# Reshaping a nanobody against a molybdopterin synthase subunit

The surface covered by this nanobody runs across a short strand, several loops and a helical stretch of its target, the molybdopterin synthase sulfur carrier subunit from Pseudomonadota. Leucines and a methionine make part of it greasy, while arginines add positive charge.

Target sequence: MNPITVLYFGDLMARLQIGRESLRLPMSVKDVAGLMKLLAMRGGDWRAAFSQARATLRVTVNKQDAGFDAALQGGDEVAFIESVSI

Starting nanobody: QVQLVESGGGLVQAGGSLRLSCAASGRTLSTYAMGWFRQAPGKEREFVAAINQSGNRKYYADSVKGRFTISRDNAKNTVYLQMNSLKPEDTAVYYCAAVSDEYTYYPLAEQYDYWGQGTQVTVSS

A model of the two together, with the target as the first chain:
């Protein structure tokens, strides 16, 4: 399976100290929610960032707005965007 | 094919320190993401720490963050786990693991292709 590209914008980029990475998904990870669980397993700020849904956290898949149930496949670009709460 | 051998385990009092080493043979570790896992009796194997190929990204389970440090020395073909402020709950067999895919440095044990035989760490109260 080709790797996916994951981008981190807004507060996520600052908190995680990374803006971009490429990841090869395990076969058990089929959607954005599964990817979030995988990222949360890294612990620390990653668990805080990805273990719970928040109104300020948005995702795009291939530059289109998506839900956390959006399917993923090799070659996809997934962007996580978190803005400051109002 | 890479073979991994852990060392540096032993008996230590709570609050003490140990440094685990994972030496590789067969192939250089420079293209491998590396991880440490542990398994206590009657429990599932759990993620401890991981480090990417270049060493510029490190990940830690919450239970060890701030106490354990993963590092690598590619010239010596070795990965280390410095364990400070040890607690009895850190008692386990510690395994090092490797995967050659530069895009796979997750805390999931199933993603690692090569495993050492483990080294026992026992922390007494």
């Amino acid at each position: 399976m080709n790797p996916i590209t994951v981008l981190y914008f807004g507060d996520l980029m600052a908190r995680l100290q990374i803006g971009r990475e490429s990841l090869r998904l395990p076969m058990s990870v089929k959607d954005v929610a599964g990817l979030m669980k995988l990222l949360a397993m890294r612990g620390g700020d990653w668990r805080a960032a990805f273990s719970q849904a928040r109104a300020t956290l948005r995702v795009t898949v291939n530059k289109q707005d998506a839900g956390f149930d959006a399917a993923l496949q090799g070659g996809d670009e997934v962007a996580f965007i978190e803005s400051v709460s109002i | 094919q890479v073979q991994l051998v852990e060392s540096g385990g032993g008996l230590v009092q709570a609050g003490g320190s140990l440094r685990l080493s994972c030496a590789a043979s067969g192939r250089t570790l420079s293209t491998y993401a590396m991880g440490w896992f542990r398994q206590a009796p009657g429990k599932e194997r759990e993620f401890v720490a991981a480090i990417n190929q270049s060493g510029n990204r490190k990940y830690y389970a919450d239970s060890v963050k701030g106490r354990f440090t993963i590092s690598r020395d590619n010239a010596k073909n070795t990965v280390y786990l410095q364990m400070n402020s040890l607690k009895p709950e850190d008692t386990a067999v510690y395994y090092c693991a490797a995967v050659s895919d530069e895009y796979t440095y997750y805390p999931l044990a199933e993603q690692y292709d090569y495993w050492g035989q483990g080294t026992q760490v026992t922390v007494s109260s």

Residues are numbered sequentially along each chain, without an antibody numbering scheme. The structures and binding changes described here were predicted by a computational model, and none was measured.

The starting binder made most of its contacts through its CDR3 loop, which lay across the target's Arg24, Pro26, Leu38, Met41 and Arg42. CDR2 reached the target's Gln17, Ile18 and Trp46, and the framework's Asp62 formed a salt bridge with its Arg47. A script chose the swaps, always in the binder, and each trial was built on and compared with the running best.

## Trial 1: Tyr105Phe/Pro107Leu

In CDR3, Tyr105 only grazed the target's Leu23 and Arg42, while Pro107 rested on Met41 and Arg42. The swaps were predicted to improve binding, and both were carried forward.

Phe105 packed against the target's Leu23, Leu38, Leu39, Met41 and Arg42, and Leu107 kept proline's partners. A few contacts elsewhere disappeared, including that of the binder's Tyr59 with Trp46. Shedding a polar hydroxyl may have let the ring settle among the leucines, though neither swap was tested alone.

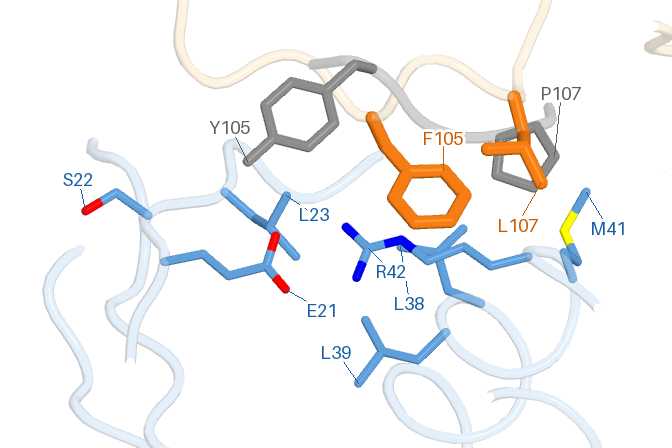
Tyr105Phe/Pro107Leu near the target's Leu23, Leu38, Met41 and Arg42, with old side chains in gray, new ones in orange and target residues in blue. Here and below, any dashes link polar atoms that lie close in one sampled model; the text goes by what most predictions agree on, which may be fewer bonds.

## Trial 2: Tyr59Gly/Leu107Asn

Tyr59 in CDR2 leaned on the target's Arg42, and Leu107 touched both that arginine and Met41. By the model, the variant was far less likely to bind, and it was dropped.

No reliable pose emerged, so its contacts are unknown. Removing a ring and making a leucine polar probably stripped nonpolar cover from Arg42's long side chain.

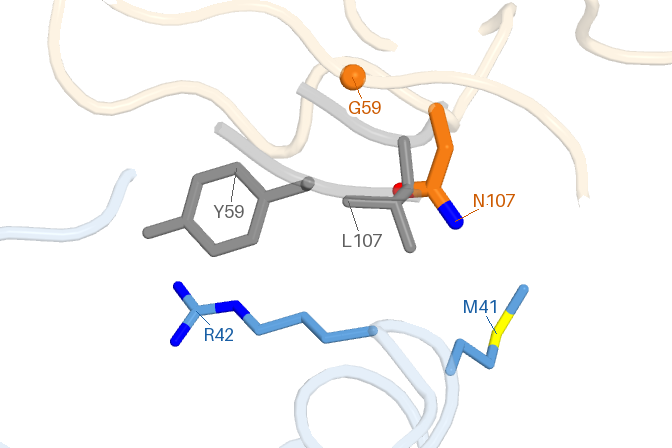
Tyr59Gly/Leu107Asn beside the target's Met41 and Arg42.

## Trial 3: Tyr103Ala/Leu108Ile

CDR3's Tyr103 lay along the target's Pro3, Ser22, Leu23 and Arg24, forming a backbone-to-backbone hydrogen bond with Arg24. Leu108 touched Pro26, Leu38 and Met41. Predicted binding was essentially unchanged, so the running best stayed.

Ala103 kept the hydrogen bond and most of the packing, suggesting that the ring was dispensable. Ile108 touched only Leu38, while the binder's Gln111 gained a hydrogen bond to Arg24's backbone.

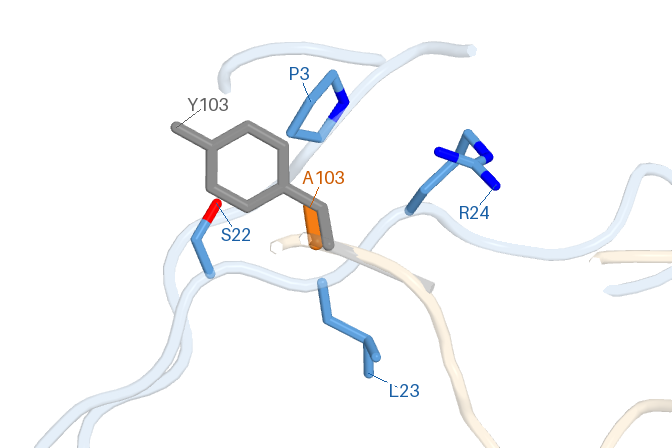
Tyr103Ala with the target's Pro3, Ser22, Leu23 and Arg24.

## Trial 4: Tyr103Asn/Leu108Val

The same positions changed again, Tyr103 on the target's strand and Leu108 against its Pro26, Leu38 and Met41. This pair was predicted to bind worse and was set aside.

The model could not place it with confidence. Valine, a carbon smaller than leucine, may have fallen short of the greasy surface, but asparagine could also have contributed.

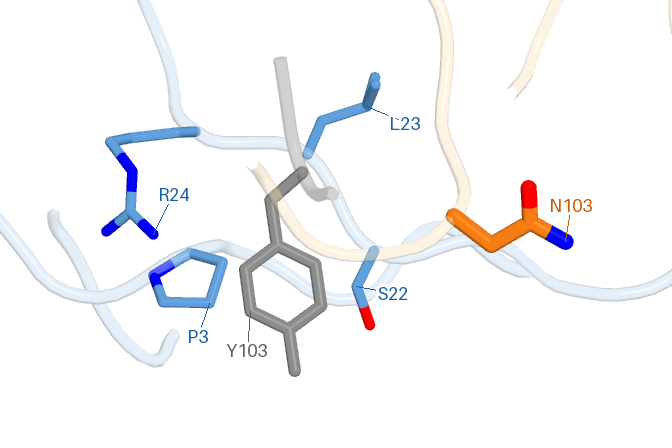
Tyr103Asn near the target's Ser22, Leu23 and Arg24.

## Trial 5: Tyr103Leu/Phe105Ile

Aliphatic side chains replaced Tyr103, beside the target's Arg24, and Phe105, among its Leu23, Leu38 and Leu39. Binding was predicted to weaken sharply, and neither swap was kept.

There was no dependable pose to inspect. Isoleucine is hydrophobic, but it may lack the reach and flat face that let phenylalanine span this patch.

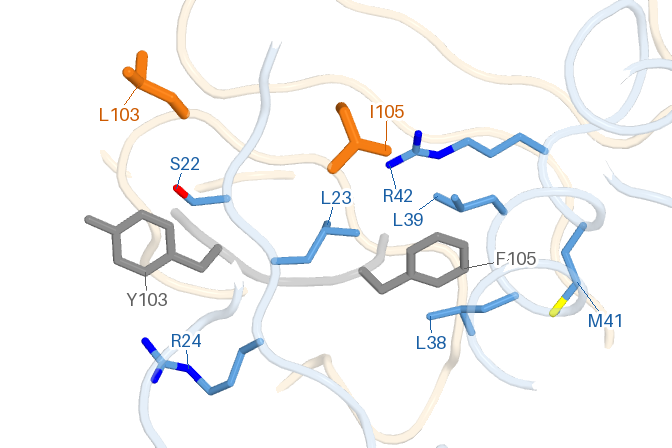
Tyr103Leu/Phe105Ile by the target's Leu23, Arg24, Leu38 and Leu39.

## Trial 6: Ser100Gly/Leu108Ala

Ser100 in CDR3 had no lasting contact with the target, whereas Leu108 met its Pro26, Leu38 and Met41. The variant was predicted to bind much worse and was discarded.

Its placement was uncertain. Alanine would leave most of leucine's space empty, and glycine may have loosened the loop.

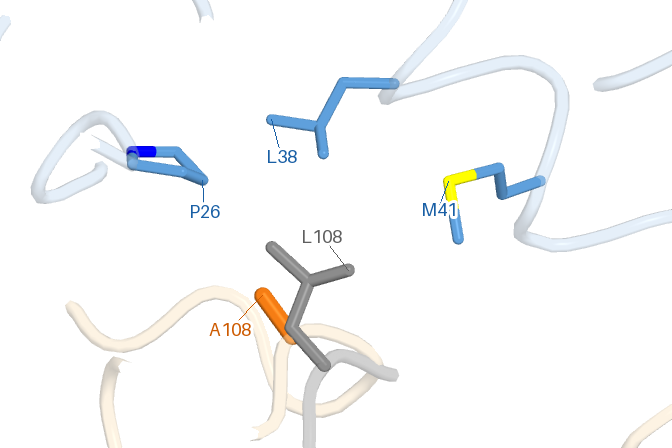
Leu108Ala facing the target's Pro26, Leu38 and Met41.

## Trial 7: Tyr103Lys/Leu108Tyr

Lysine replaced Tyr103 next to the target's Arg24, and tyrosine replaced Leu108 next to its Leu38 and Met41. Together they were predicted to impair binding severely, leaving the running best in place.

With no convincing pose, the cause is conjecture. Lysine could repel Arg24, and tyrosine may be too bulky for a spot that held leucine.

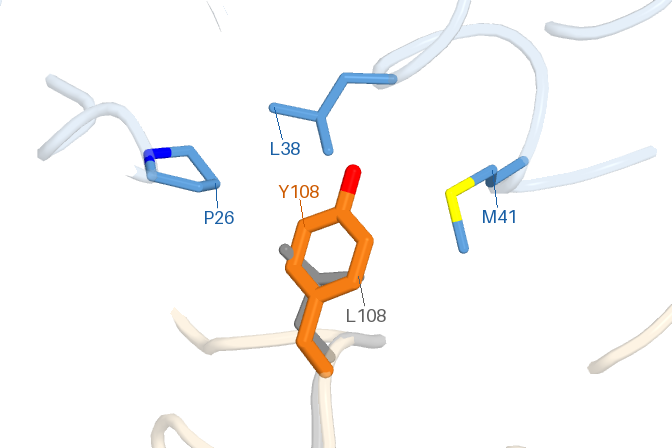
Leu108Tyr among the target's Pro26, Leu38 and Met41.

## Trial 8: Arg57Leu/Leu108Val

Arg57 in CDR2 hydrogen-bonded to the backbone of the target's Gln17 and packed on Ile18. Leu108 again lay against Leu38 and its neighbours. The model rated this variant far less likely to bind, and it went no further.

The complex was poorly defined. A leucine side chain cannot supply arginine's hydrogen bond, a loss that may have compounded valine's shorter reach.

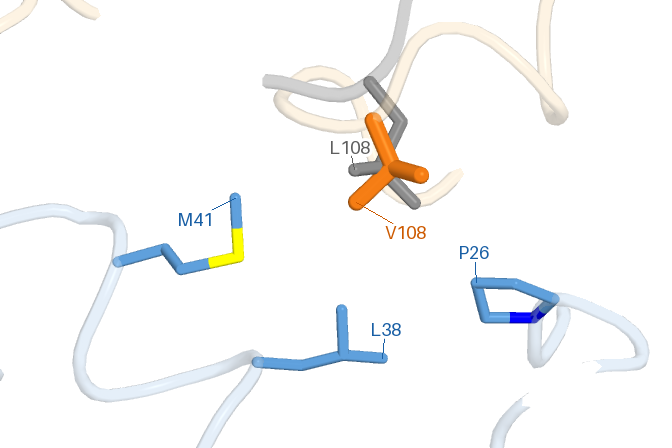
Leu108Val with the target's Pro26, Leu38 and Met41.

## Trial 9: Asp101Tyr/Leu107Tyr

CDR3's Asp101 formed a salt bridge with the target's Arg24, and Leu107 covered Met41 and Arg42. A large loss of binding was predicted, so both tyrosines were rejected.

No trustworthy pose resulted. Tyrosine at 101 removes the charge that paired with Arg24, while at 107 it may crowd the target's helix.

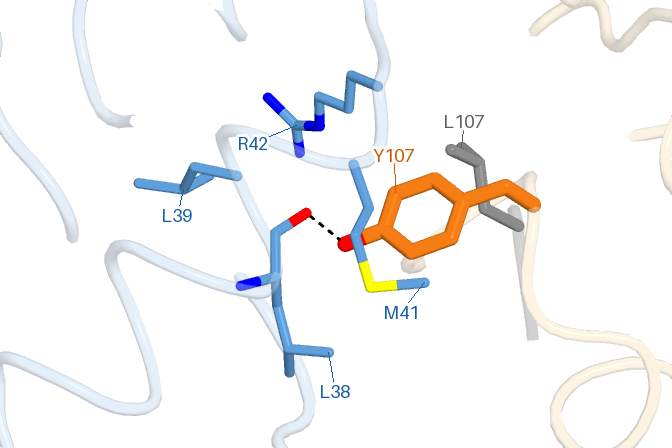
Leu107Tyr near the target's Leu38, Met41 and Arg42.

## Trial 10: Leu107Asn/Leu108Ala

These neighbouring leucines together touched the target's Pro26, Leu38, Met41 and Arg42. Replacing them was predicted to weaken binding greatly, and the leucines stayed.

The model settled on no clear arrangement. One polar and one tiny side chain would probably cover this largely hydrophobic stretch poorly.

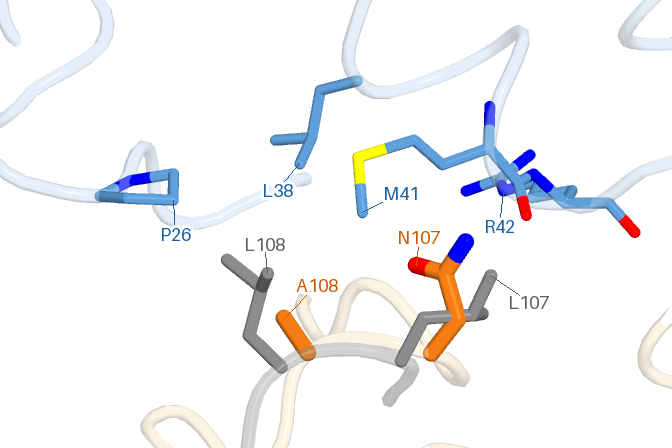
Leu107Asn/Leu108Ala opposite the target's Pro26, Leu38, Met41 and Arg42.

## Trial 11: Tyr59Ala/Leu107Trp

Tyr59 and Leu107 both packed against the target's Arg42, with Leu107 also reaching Met41. Shrinking one and enlarging the other was predicted to make binding far worse, and the pair was dropped.

Its contacts could not be read reliably. Tryptophan may not fit against the helix, and bulk added in CDR3 need not fill a gap left in CDR2.

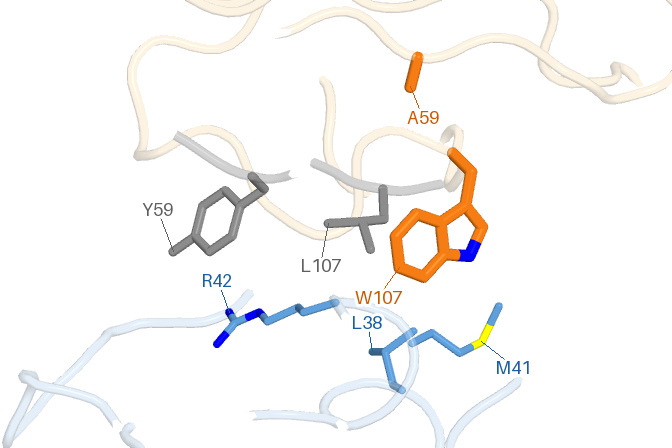
Tyr59Ala/Leu107Trp around the target's Leu38, Met41 and Arg42.

## Trial 12: Asp101Glu/Phe105Asp

Asp101 paired with the target's Arg24, while Phe105 sat among its Leu23, Leu38 and Leu39. By the model, binding became much less likely, and the running best stood.

No credible pose was found. Burying aspartate's charge among leucines would be costly, which seems the likelier problem, although the longer glutamate might also have disturbed the salt bridge.

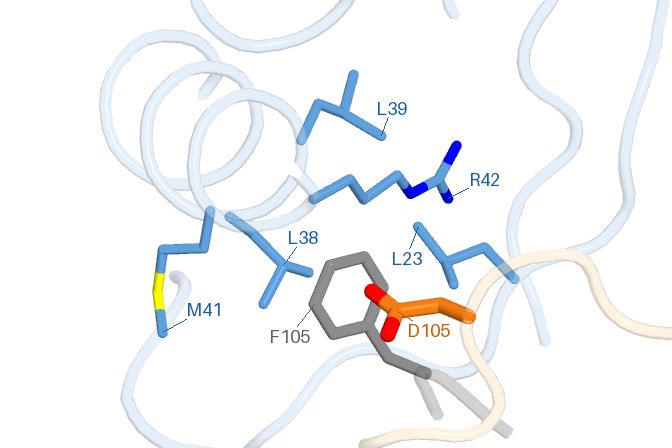
Phe105Asp amid the target's Leu23, Leu38, Leu39, Met41 and Arg42.

## Trial 13: Arg57Ile/Tyr103Leu

Arg57 held the target's Gln17 backbone and touched Ile18, and Tyr103 lay along the strand leading to Arg24. The swaps were predicted to impair binding badly and were not retained.

The pose was again unresolved. Isoleucine, like leucine earlier, cannot replace Arg57's hydrogen bond, but the swap at 103 may share the blame.

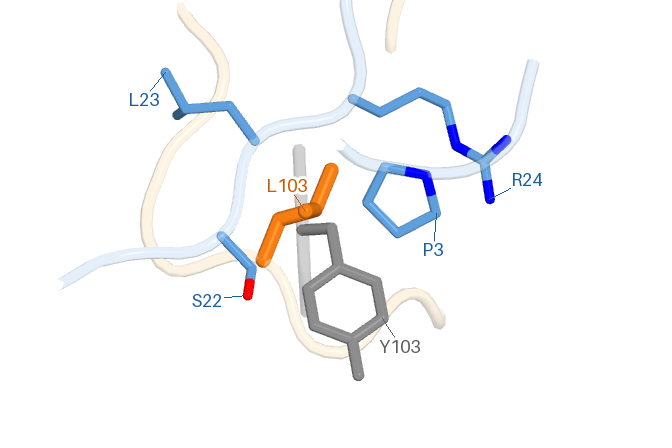
Tyr103Leu alongside the target's Pro3, Ser22, Leu23 and Arg24.

## Trial 14: Leu107Pro/Leu108Ile

Leu107, on the target's Met41 and Arg42, reverted to proline, and Leu108, on Pro26, Leu38 and Met41, became isoleucine. This design was predicted to bind far better and became the running best.

Pro107 kept the same partners, and Ile108 touched Leu38 and Met41 but not Pro26. The binder's Phe105 gained the target's Leu25 and Pro26 while ceasing to pack on Arg42, and Tyr59 regained Trp46. Proline's rigidity and isoleucine's branching may together have seated the phenylalanine better, but their separate effects are unknown.

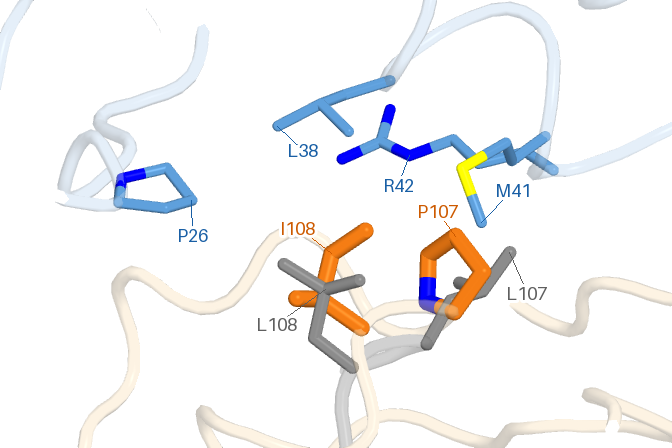
Leu107Pro/Leu108Ile against the target's Pro26, Leu38, Met41 and Arg42.

## Trial 15: Glu102Leu/Pro107Tyr

CDR3's Glu102 just brushed the target's Ser22, and Pro107 rested on Met41 and Arg42. Predicted binding fell steeply, so neither swap survived.

The model offered no firm pose. As in the earlier trials with an aromatic at 107, crowding is plausible, though the effect of losing Glu102 cannot be separated out.

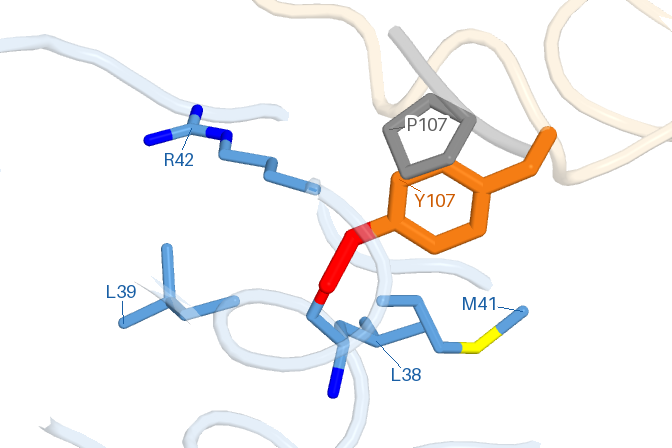
Pro107Tyr beside the target's Leu38, Met41 and Arg42.

## Trial 16: Asp101Gly/Tyr106Arg

Asp101 made the salt bridge to the target's Arg24, while its CDR3 neighbour Tyr106 now had only a faint contact with Arg42. The variant was far less likely to bind, by the model, and was discarded.

It could not be positioned reliably. Removing a negative charge and adding a positive one probably suits this arginine-bearing surface poorly.

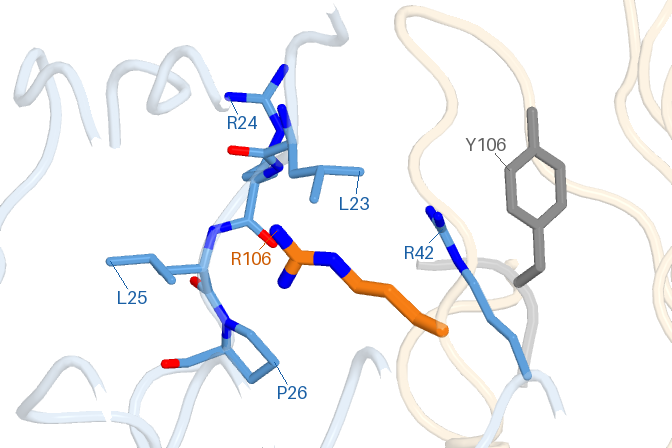
Tyr106Arg near the target's Arg24, Pro26 and Arg42.

## Trial 17: Arg57Tyr/Tyr59Asn

In CDR2, Arg57 engaged the target's Gln17 and Ile18, and Tyr59 packed on Arg42 and Trp46. The swaps were predicted to weaken binding drastically, and the running best was unchanged.

No well-supported pose appeared. Tyrosine may not reproduce arginine's hydrogen-bond geometry, and asparagine lacks a broad ring to lay against Arg42 and Trp46.

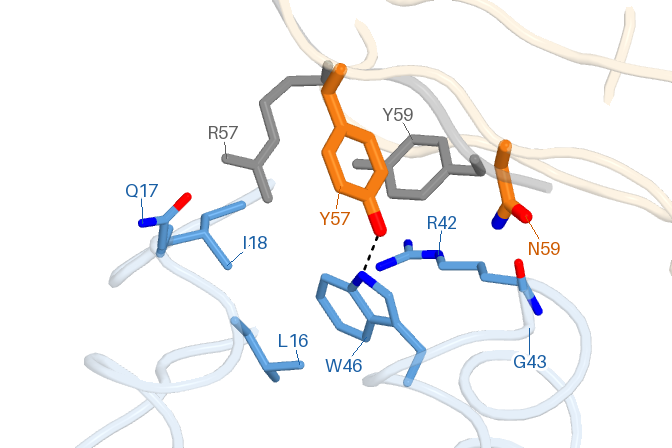
Arg57Tyr/Tyr59Asn with the target's Gln17, Ile18, Arg42 and Trp46.

## Trial 18: Ser54Lys/Tyr103Ala

Ser54 in CDR2 made no consistent target contact, while Tyr103 packed along Pro3, Ser22, Leu23 and Arg24 and shared a backbone hydrogen bond with Arg24. The pair was predicted to strengthen binding, and both swaps were kept.

Ala103 preserved all those interactions, and Lys54 likewise had no steady partner. The binder's Asp62 traded packing on the target's Gly43 for packing on Arg47. These small shifts do not explain the gain, and neither swap can be credited alone.

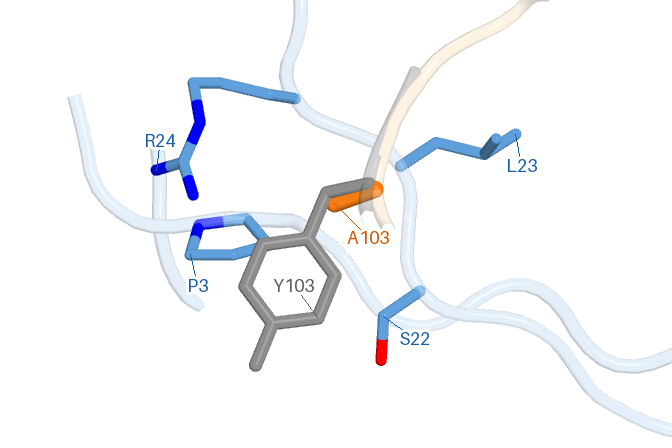
Tyr103Ala against the target's Pro3, Ser22, Leu23 and Arg24.

## The final design and what the target wants

The overall best came from trial 18 and differed from the start by Ser54Lys/Tyr103Ala/Tyr105Phe/Leu108Ile. It was predicted to bind far better than the starting nanobody, with moderate confidence in the modelled interface.

Final nanobody: QVQLVESGGGLVQAGGSLRLSCAASGRTLSTYAMGWFRQAPGKEREFVAAINQKGNRKYYADSVKGRFTISRDNAKNTVYLQMNSLKPEDTAVYYCAAVSDEATFYPIAEQYDYWGQGTQVTVSS

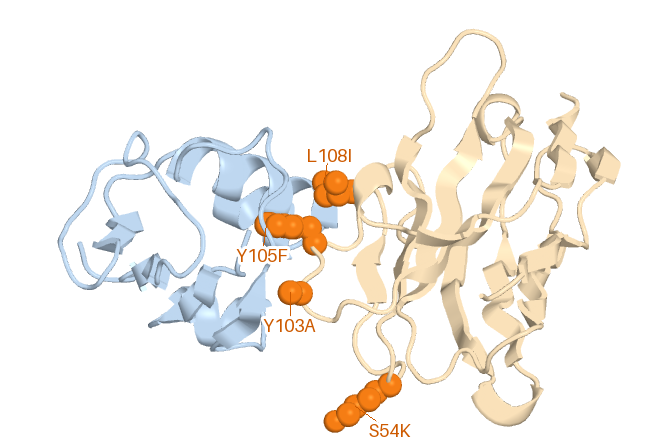
The whole final complex, with the target in pale blue, the binder in pale orange and side chains that differ from the start as orange spheres.

Because swaps always came in pairs, the preferences at individual positions are inferences. The predictions favor a hydrophobic centre in CDR3, with phenylalanine at 105 spanning the target's Leu23, Leu25, Pro26, Leu35, Leu38 and Leu39. Beside it, they favor proline at 107 and isoleucine at 108, covering Leu38, Met41 and Arg42. Leucine was tolerated at both, whereas variants with asparagine or aromatics at 107, or alanine, valine or tyrosine at 108, lost predicted binding.

At 103, the backbone hydrogen bond to the target's Arg24 appeared to matter more than the ring, since alanine sufficed. That does not make the position freely changeable: variants carrying asparagine, leucine or lysine there all fared worse in the model.

Around this centre, the predictions favor keeping the binder's Asp101 paired with Arg24, Arg57 bonded to the Gln17 backbone, and Tyr59 against Arg42 and Trp46. The framework's Asp62 also met Arg47 in both the starting and final models, though it was never varied. The changes to avoid, by these predictions, are burying charge among the target's leucines, adding positive charge next to its arginines, and leaving gaps or forcing large rings against the helix around Met41.